# Tuning a minibinder against a helix-turn-helix protein

The target is a helix-turn-helix protein from Sphingomonadaceae, possibly a single domain of it.

Target sequence: MDDVKVQVLPDGRVARADAAKFLGYQPKTLAEWHRLGKGPQSRMVGGRRFYHIDDLRTFAQGAAA

Starting binder, the first template: SQRRRLRRKRRYYERRLRELEEEEQQQQQQGQGGGGAAAAALRRWRILYLKLLLIIIIQYQRNRDPERRRNLPRNFRNAEREYERLRAA

Structure prediction before any mutation:
């Protein structure tokens, strides 16, 4: 019954799987971009990679390309 | 046209986002409504969902990949529904 839930933390952080969903990519694509030193800016927190929603928006606009 | 409609939606959501961010800065400690902490939390969630909607719109506008264009409209509709729920609350 549930529509797709969006997992955005109150501070604006988004886990990799959700970030990929919002950008229209697979999570493995974001992981590979991180390994190559590209893609949206991110941070490791507690063993998990998070993307801030503002950095996702900047990436979506193409400023990092 | 479809592109013109998306452009209008993008501009609308960008404007709303700016307005809510300015409200947040101006009304940091006002507590004008009952349950000031609840109102501030609601505004914060509306801001987050507006940012999400903009990410999806921008990706839809800039990417011609058929798979992304097929999936992004669904993600957009879901996020827009959540934003409207938060706006109406």
């Amino acid at each position: 019954m549930d529509d797709v839930k969006v997992q955005v933390l109150p501070d604006g952080r988004v886990a990799r799987a959700d970030a990929a969903k919002f950008l229209g990519y697979q999570p493995k694509t974001l992981a590979e971009w991180h390994r190559l030193g590209k893609g949206p800016q991110s941070r490791m927190v507690g063993g998990r990679r998070f993307y801030h929603i503002d950095d996702l928006r900047t990436f979506a606009q193409g400023a990092a390309a | 046209s479809q592109r013109r409609r998306l452009r209008r939606k993008r501009r609308y959501y960008e404007r709303r986002l700016r307005e809510l961010e300015e409200e947040e800065q101006q009304q940091q400690q006002q507590g004008q409504g009952g349950g000031g902490a609840a109102a501030a939390a609601l505004r914060r969630w509306r801001i987050l969902y507006l940012k999400l909607l903009l990410i999806i719109i921008i990706q839809y506008q800039r990417n011609r990949d058929p798979e992304r264009r097929r999936n992004l409209p669904r993600n957009f509709r879901n996020a827009e529904r959540e934003y409207e729920r938060l706006r109406a609350a």

All structures and outcomes here come from computed predictions, not from measurements.

## 1. K51D

Problem: Would K51D, in binder helix 2, be a predicted gain or loss for binding?

Solution: A large loss. Binder Lys51 rests against target Ile53 and forms a salt bridge with target Asp54, whereas the candidate has no reliable bound structure. Aspartate probably turns that attraction into repulsion. The template stays.

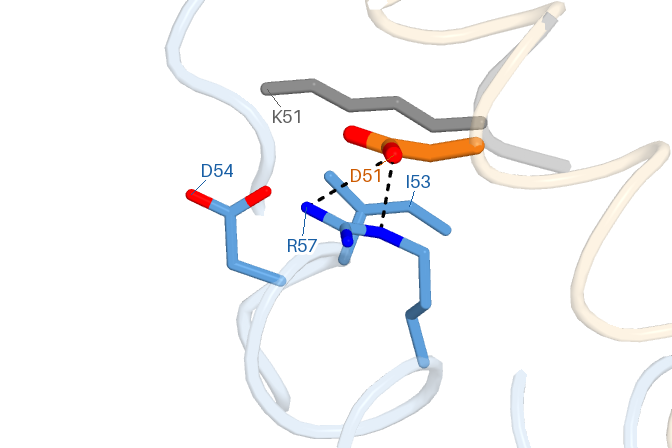
K51D, with the old side chain gray, the new one orange, and target Ile53, Asp54 and Arg57 blue. Each close-up shows one of several predicted models, with close polar atoms joined by dashes; the description keeps to bonds found in a majority of the models.

## 2. L17W, R44Y, L48F

Problem: Are L17W, R44Y and L48F bad news for predicted binding?

Solution: Yes, very bad news. In the template, Leu17 grazes target Arg57, Arg44 hydrogen-bonds to the backbone of target Pro10, and Leu48 lies against target Val8 and Pro10. The aromatic replacements may fit poorly, but the candidate cannot be placed confidently, and no single substitution can be blamed.

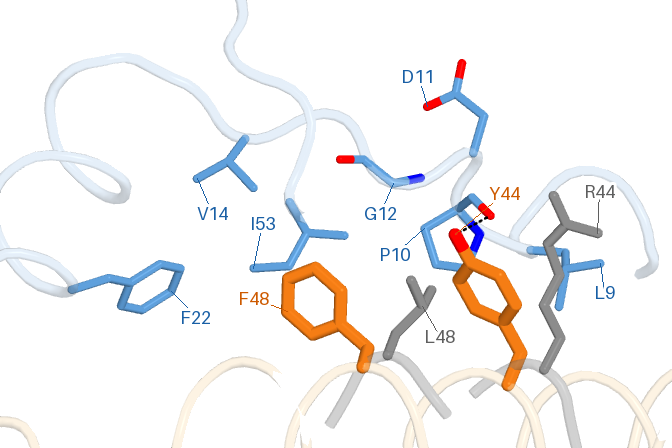
L48F and R44Y near target Leu9, Pro10, Asp11 and Gly12.

## 3. K51E, I55R, Q59R

Problem: Do K51E, I55R and Q59R leave predicted binding intact?

Solution: No, they impair it severely, and no convincing complex emerges. Besides reversing the charge of binder Lys51, they put arginines where binder Ile55 meets target Ile53, Leu56 and Arg57, and binder Gln59 meets target Leu23 and Ala60. This largely nonpolar patch probably accommodates charge badly.

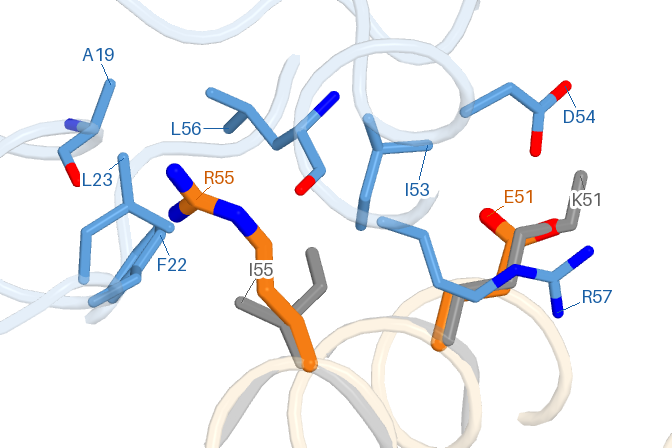
I55R and K51E laid onto the template's pose, near target Ile53, Asp54, Leu56 and Arg57.

## 4. L54A, I56T, R81S

Problem: Up, down or flat: where do L54A, I56T and R81S send predicted binding?

Solution: Far down, with no dependable bound arrangement. Binder Ile56 only brushes target Phe22, and binder Leu54 and Arg81 make no lasting target contact, so the contacts explain little. Losing hydrophobic side chains might unsettle the binder's own fold.

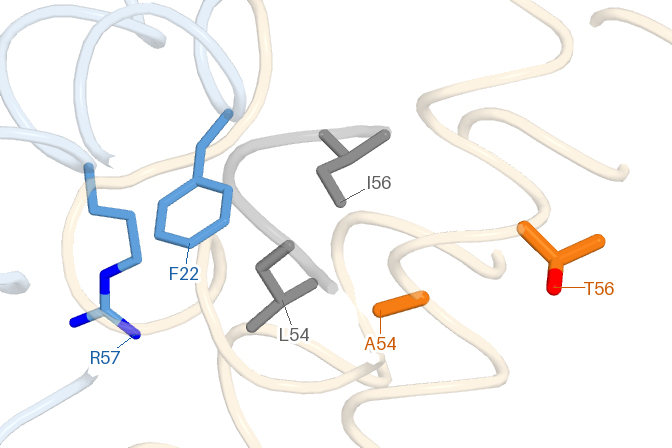
I56T and L54A laid onto the template's pose, with target Phe22 and Arg57.

## 5. K51N, I55E, Q59G

Problem: Any predicted binding benefit from K51N, I55E and Q59G?

Solution: None. They are a major liability, leaving the binder's placement uncertain. Binder helix 2 gives up its charged partner for target Asp54, gains an acid facing nonpolar residues, and takes on glycine, which tends to loosen helices. Any of these could contribute.

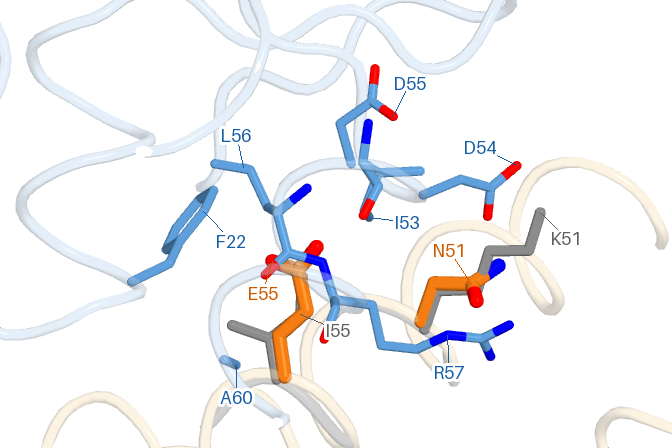
I55E and K51N laid onto the template's pose, near target Ile53, Asp54, Leu56 and Arg57.

## 6. I56M, R62I, N75R

Problem: Would I56M, R62I and N75R be a gain or a loss for modelled binding?

Solution: A large loss, without a trustworthy complex. The template's Arg62 and Asn75 hydrogen-bond to the target backbone at Gln61 and Lys21, respectively. An isoleucine side chain cannot make such a bond, and arginine may be repelled by target Lys21. The part played by methionine, near target Phe22, is unclear.

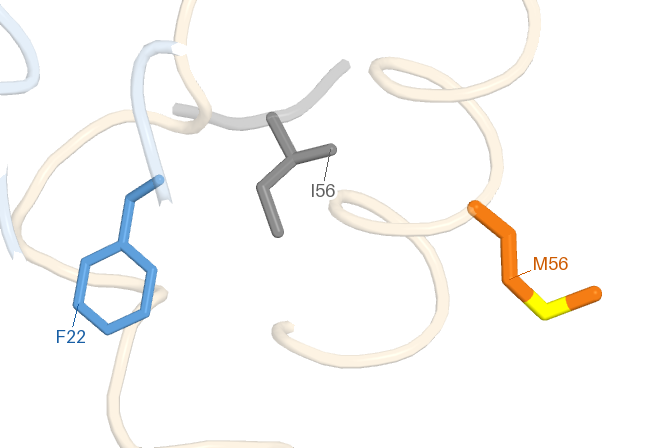
I56M laid onto the template's pose, beside target Phe22.

## 7. W45R, K51R

Problem: Do W45R and K51R leave computed binding intact?

Solution: No, they weaken it greatly, and the candidate finds no clear seat on the target. Binder Trp45 covers target Val8, a nonpolar contact that arginine probably serves poorly. K51R keeps the charge facing target Asp54 but changes its reach and shape, so either substitution may be responsible.

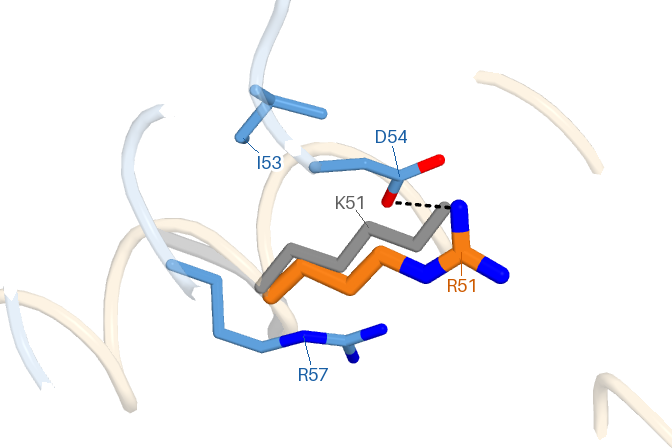
K51R beside target Ile53, Asp54 and Arg57.

## 8. L17A, I56K

Problem: Up, down or flat: how do L17A and I56K affect predicted binding?

Solution: Sharply down, with the bound position unresolved. Binder Leu17 and Ile56 only skim target Arg57 and Phe22, respectively, which hardly explains the drop. A charge beside the aromatic ring, or poorer packing within the binder, may be the cause.

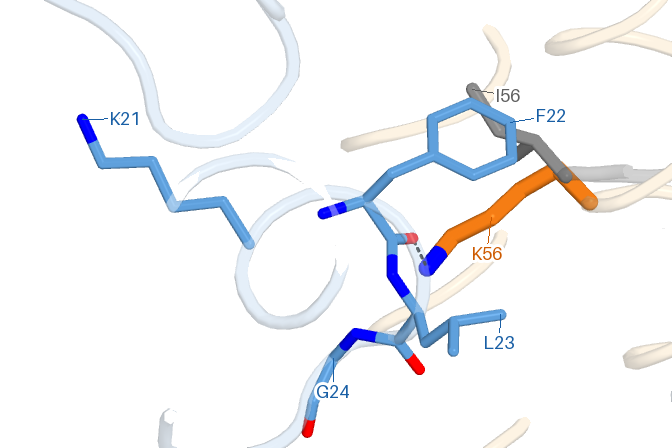
I56K near target Lys21, Phe22, Leu23 and Gly24.

## 9. Q59V

Problem: Any binding benefit from Q59V?

Solution: Yes, a predicted benefit. Binder Gln59 touches target Leu23 and Ala60, and valine keeps only the leucine contact. A compact nonpolar side chain plausibly suits that neighbor better than an amide does. Elsewhere, binder Arg62 reaches target Ala64, while binder Arg68 loses its hydrogen bond to target Tyr25. This candidate becomes the template.

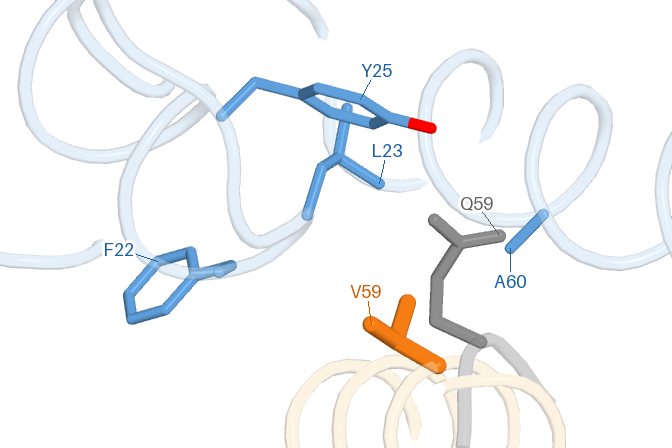
Q59V among target Phe22, Leu23, Tyr25 and Ala60.

## 10. L48N, I55V

Problem: Would L48N and I55V be a predicted gain or loss for binding?

Solution: A gain, and both are carried forward. Binder Leu48 lies against target Val8, Pro10 and Gly12; asparagine touches target Val8 and Ile53 and hydrogen-bonds to the backbone of target Pro10. Binder Val55 retains target Leu56 and Arg57 but lets go of Ile53.

Binder Leu52 now reaches target Val8 and Ile53, and binder Trp45 bonds to the backbone of target Val8, although binder Arg62 leaves target Ala64. Satisfying the target loop's backbone may help, but neither substitution is tested alone.

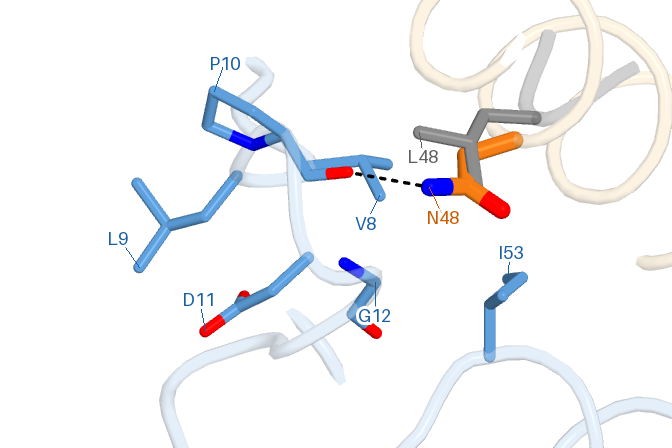
L48N beside the target loop from Val8 to Gly12 and target Ile53.

## 11. L20A

Problem: Is L20A bad news for predicted binding?

Solution: No, neither good nor bad. Position 20, in binder helix 1, makes no persistent target contact with either side chain. Binder Asn48 adds a hydrogen bond to the backbone of target Leu9, without evident benefit. The template is unchanged.

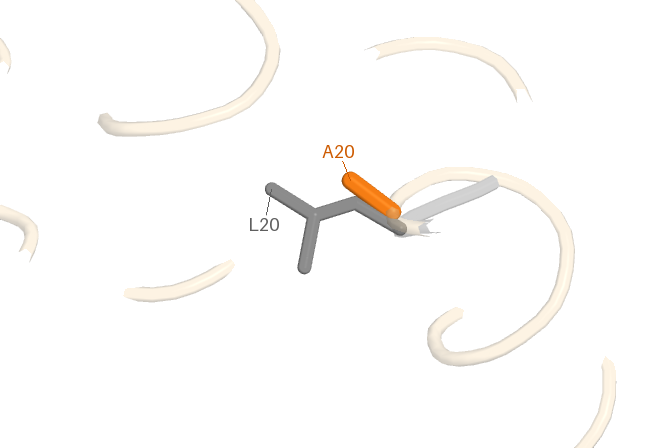
L20A, with no target residue close enough to draw.

## 12. Y49S, V59I, R68I

Problem: Do Y49S, V59I and R68I leave modelled binding intact?

Solution: No, they impair it badly. Serine loses the hydrogen bond from binder Tyr49 to the backbone of target Val6. In the current template, Arg68 bonds to target Tyr25 and the backbone of target Leu23, whereas isoleucine merely leans on the tyrosine. Binder Trp45 and Arg62 also lose their bonds to the target backbone. These losses probably outweigh the added contact between binder Ile59 and target Ala60.

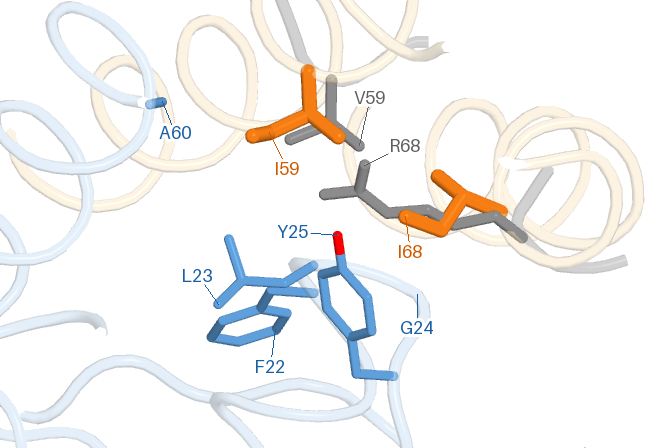
R68I and V59I near target Leu23, Gly24, Tyr25 and Ala60.

## 13. K51E

Problem: Up, down or flat: how does K51E affect computed binding?

Solution: Far down. Binder Lys51 pairs with target Asp54 despite the like charge of target Arg57 nearby. Glutamate reverses this, pairing with the arginine while sitting close to the aspartate, and binder Trp45 loses its bond to target Val8. New contacts from binder Asn48, Arg62 and Asn75 do not compensate. Together with K51D, this suggests that target Asp54 is the charge to complement.

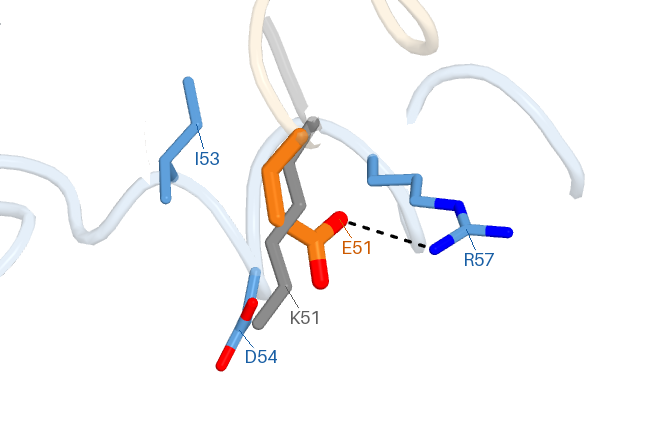
K51E beside target Ile53, Asp54 and Arg57.

## 14. K51R, R62S, N75D

Problem: Any predicted binding benefit from K51R, R62S and N75D?

Solution: None. They are a serious liability. Binder Arg51 stays positive yet loses the salt bridge to target Asp54, suggesting that geometry matters too. The bonds from binder positions 62 and 75 to the backbones of target Gln61 and Lys21 also disappear. In return, binder Ser62 touches target Ala64 and binder Asp75 forms a salt bridge with target Lys21, apparently a poor trade overall.

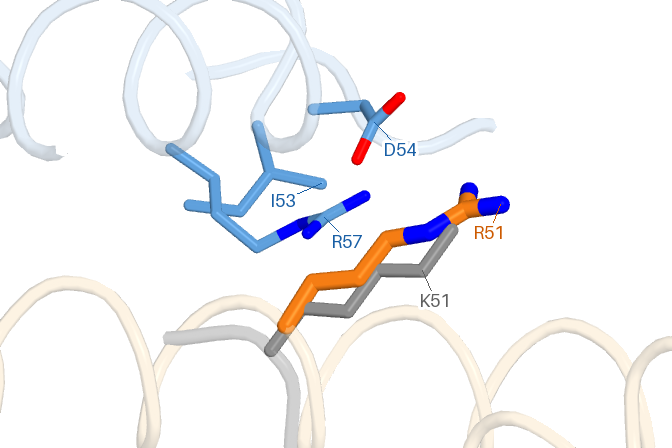
K51R with target Ile53, Asp54 and Arg57.

## 15. W45Y, L52E, N75D

Problem: Is any binding benefit expected from W45Y, L52E and N75D?

Solution: None. The predicted cost is heavy, and no credible complex forms. Binder Leu52 nestles among target Val8, Phe22 and Ile53, where burying glutamate is probably unfavorable. The hydrogen bonds from binder Trp45 and Asn75 to the target backbone are also at risk, so the cause is not isolated.

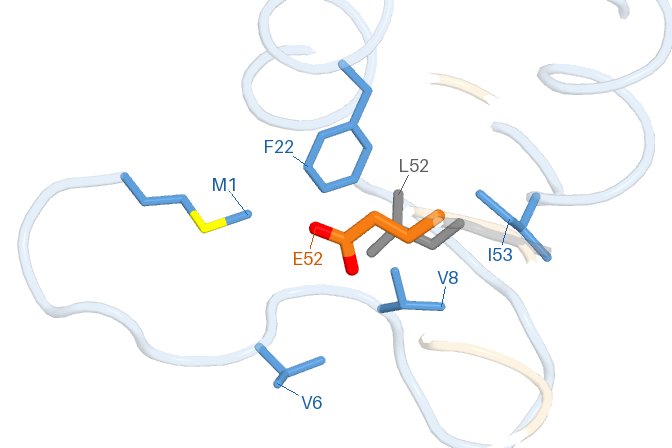
L52E near target Val6, Val8, Phe22 and Ile53.

## 16. L20A, N48H, I58T

Problem: Would L20A, N48H and I58T be a gain or a loss for predicted binding?

Solution: A gain, and all three enter the template. Binder His48 keeps the asparagine's contacts, extends to target Asp11 and Gly12, and hydrogen-bonds to that glycine's backbone. Binder Trp45 picks up target Leu9, while binder Thr58 keeps target Ala60 but drops Gln61. A polar ring fitting the loop is a plausible explanation. L20A alone is neutral, but the effects of N48H and I58T cannot be separated.

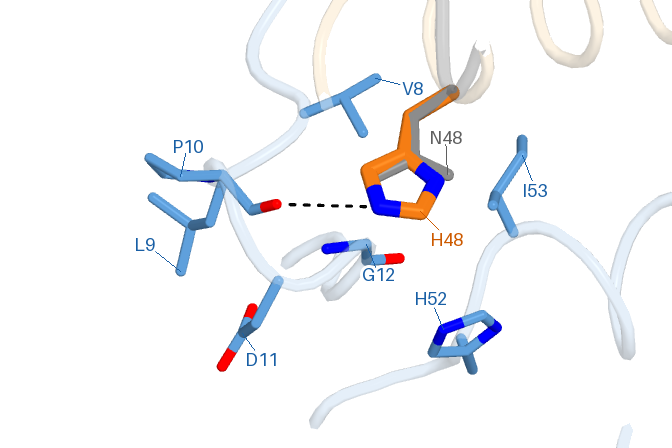
N48H beside target Val8, Pro10, Asp11, Gly12 and Ile53.

## 17. E22A, R44Q, R62K

Problem: Are E22A, R44Q and R62K bad news for modelled binding?

Solution: No, neither good nor bad, so the template stays. Binder positions 22 and 44 have no stable hold on the target before or after. Binder Arg62 by now only grazes target Ala60, Gln61 and Gly62, and lysine's hydrogen bond to the backbone of target Gln61 brings no evident net gain.

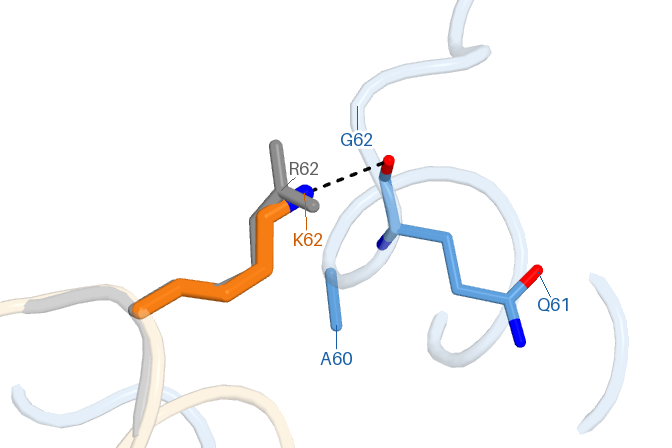
R62K near target Ala60, Gln61 and Gly62.

## 18. K51A, R62K

Problem: Do K51A and R62K leave predicted binding intact?

Solution: No, they damage it severely, and the candidate cannot be reliably positioned. Alanine lacks the charge and reach with which binder Lys51 pairs with target Asp54 and lies along target Ile53 and Arg57. Since R62K is tolerated in the previous candidate, K51A is the likelier cause.

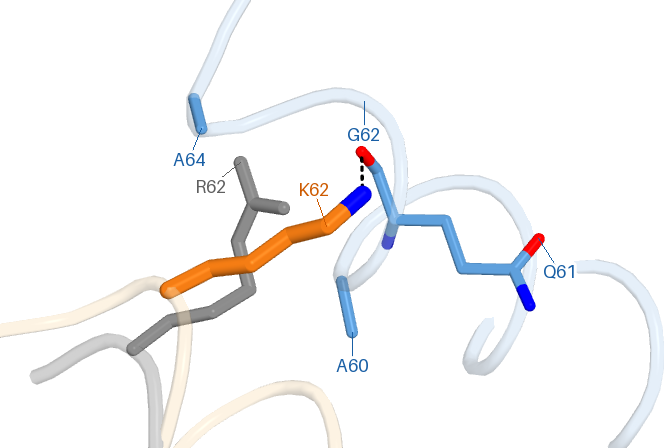
R62K near target Ala60, Gln61, Gly62 and Ala64.

## What this target wants

The best design is candidate 16, carrying L20A, L48H, I55V, I58T and Q59V. It has a confidently modelled interface and is predicted to bind far better than the starting design.

Final sequence: SQRRRLRRKRRYYERRLREAEEEEQQQQQQGQGGGGAAAAALRRWRIHYLKLLLVIITVYQRNRDPERRRNLPRNFRNAEREYERLRAA

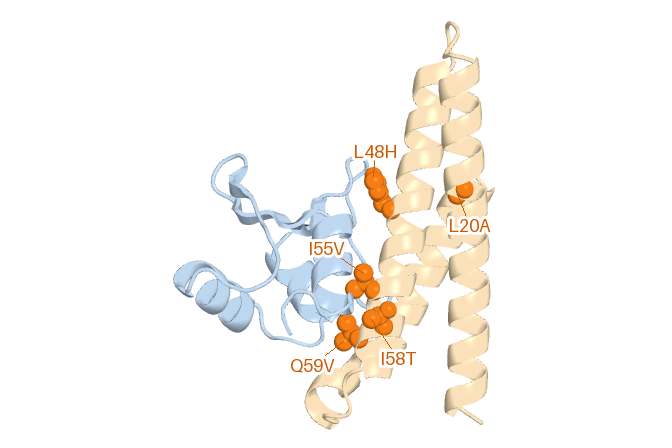
The final complex, with the target pale blue, the binder pale orange, and side chains that differ from the start as orange spheres.

The predictions favor a nonpolar center on binder helix 2: Leu52 against target Val8, Phe22 and Ile53, Ile56 against target Phe22, and Val59 against target Leu23. Compact side chains suffice alongside, with binder Val55 on target Arg57 and binder Thr58 on target Ala60. Binder position 51 favors lysine, paired with target Asp54. Every candidate replacing it fares far worse, although only the acids are tested alone.

Around this center, the predictions favor side chains that both pack and hydrogen-bond to the target backbone. Binder Trp45 and His48 do this along the target loop from Val8 to Gly12, with binder Tyr49 packing beside them. From binder helix 3, Arg68 holds target Leu23 and Tyr25, and Asn75 holds target Lys21.

The predictions argue against an acid at binder position 51. Less directly, since the substitutions come in groups, they also argue against charges in the nonpolar center and against removing the hydrogen bonds from helix 3.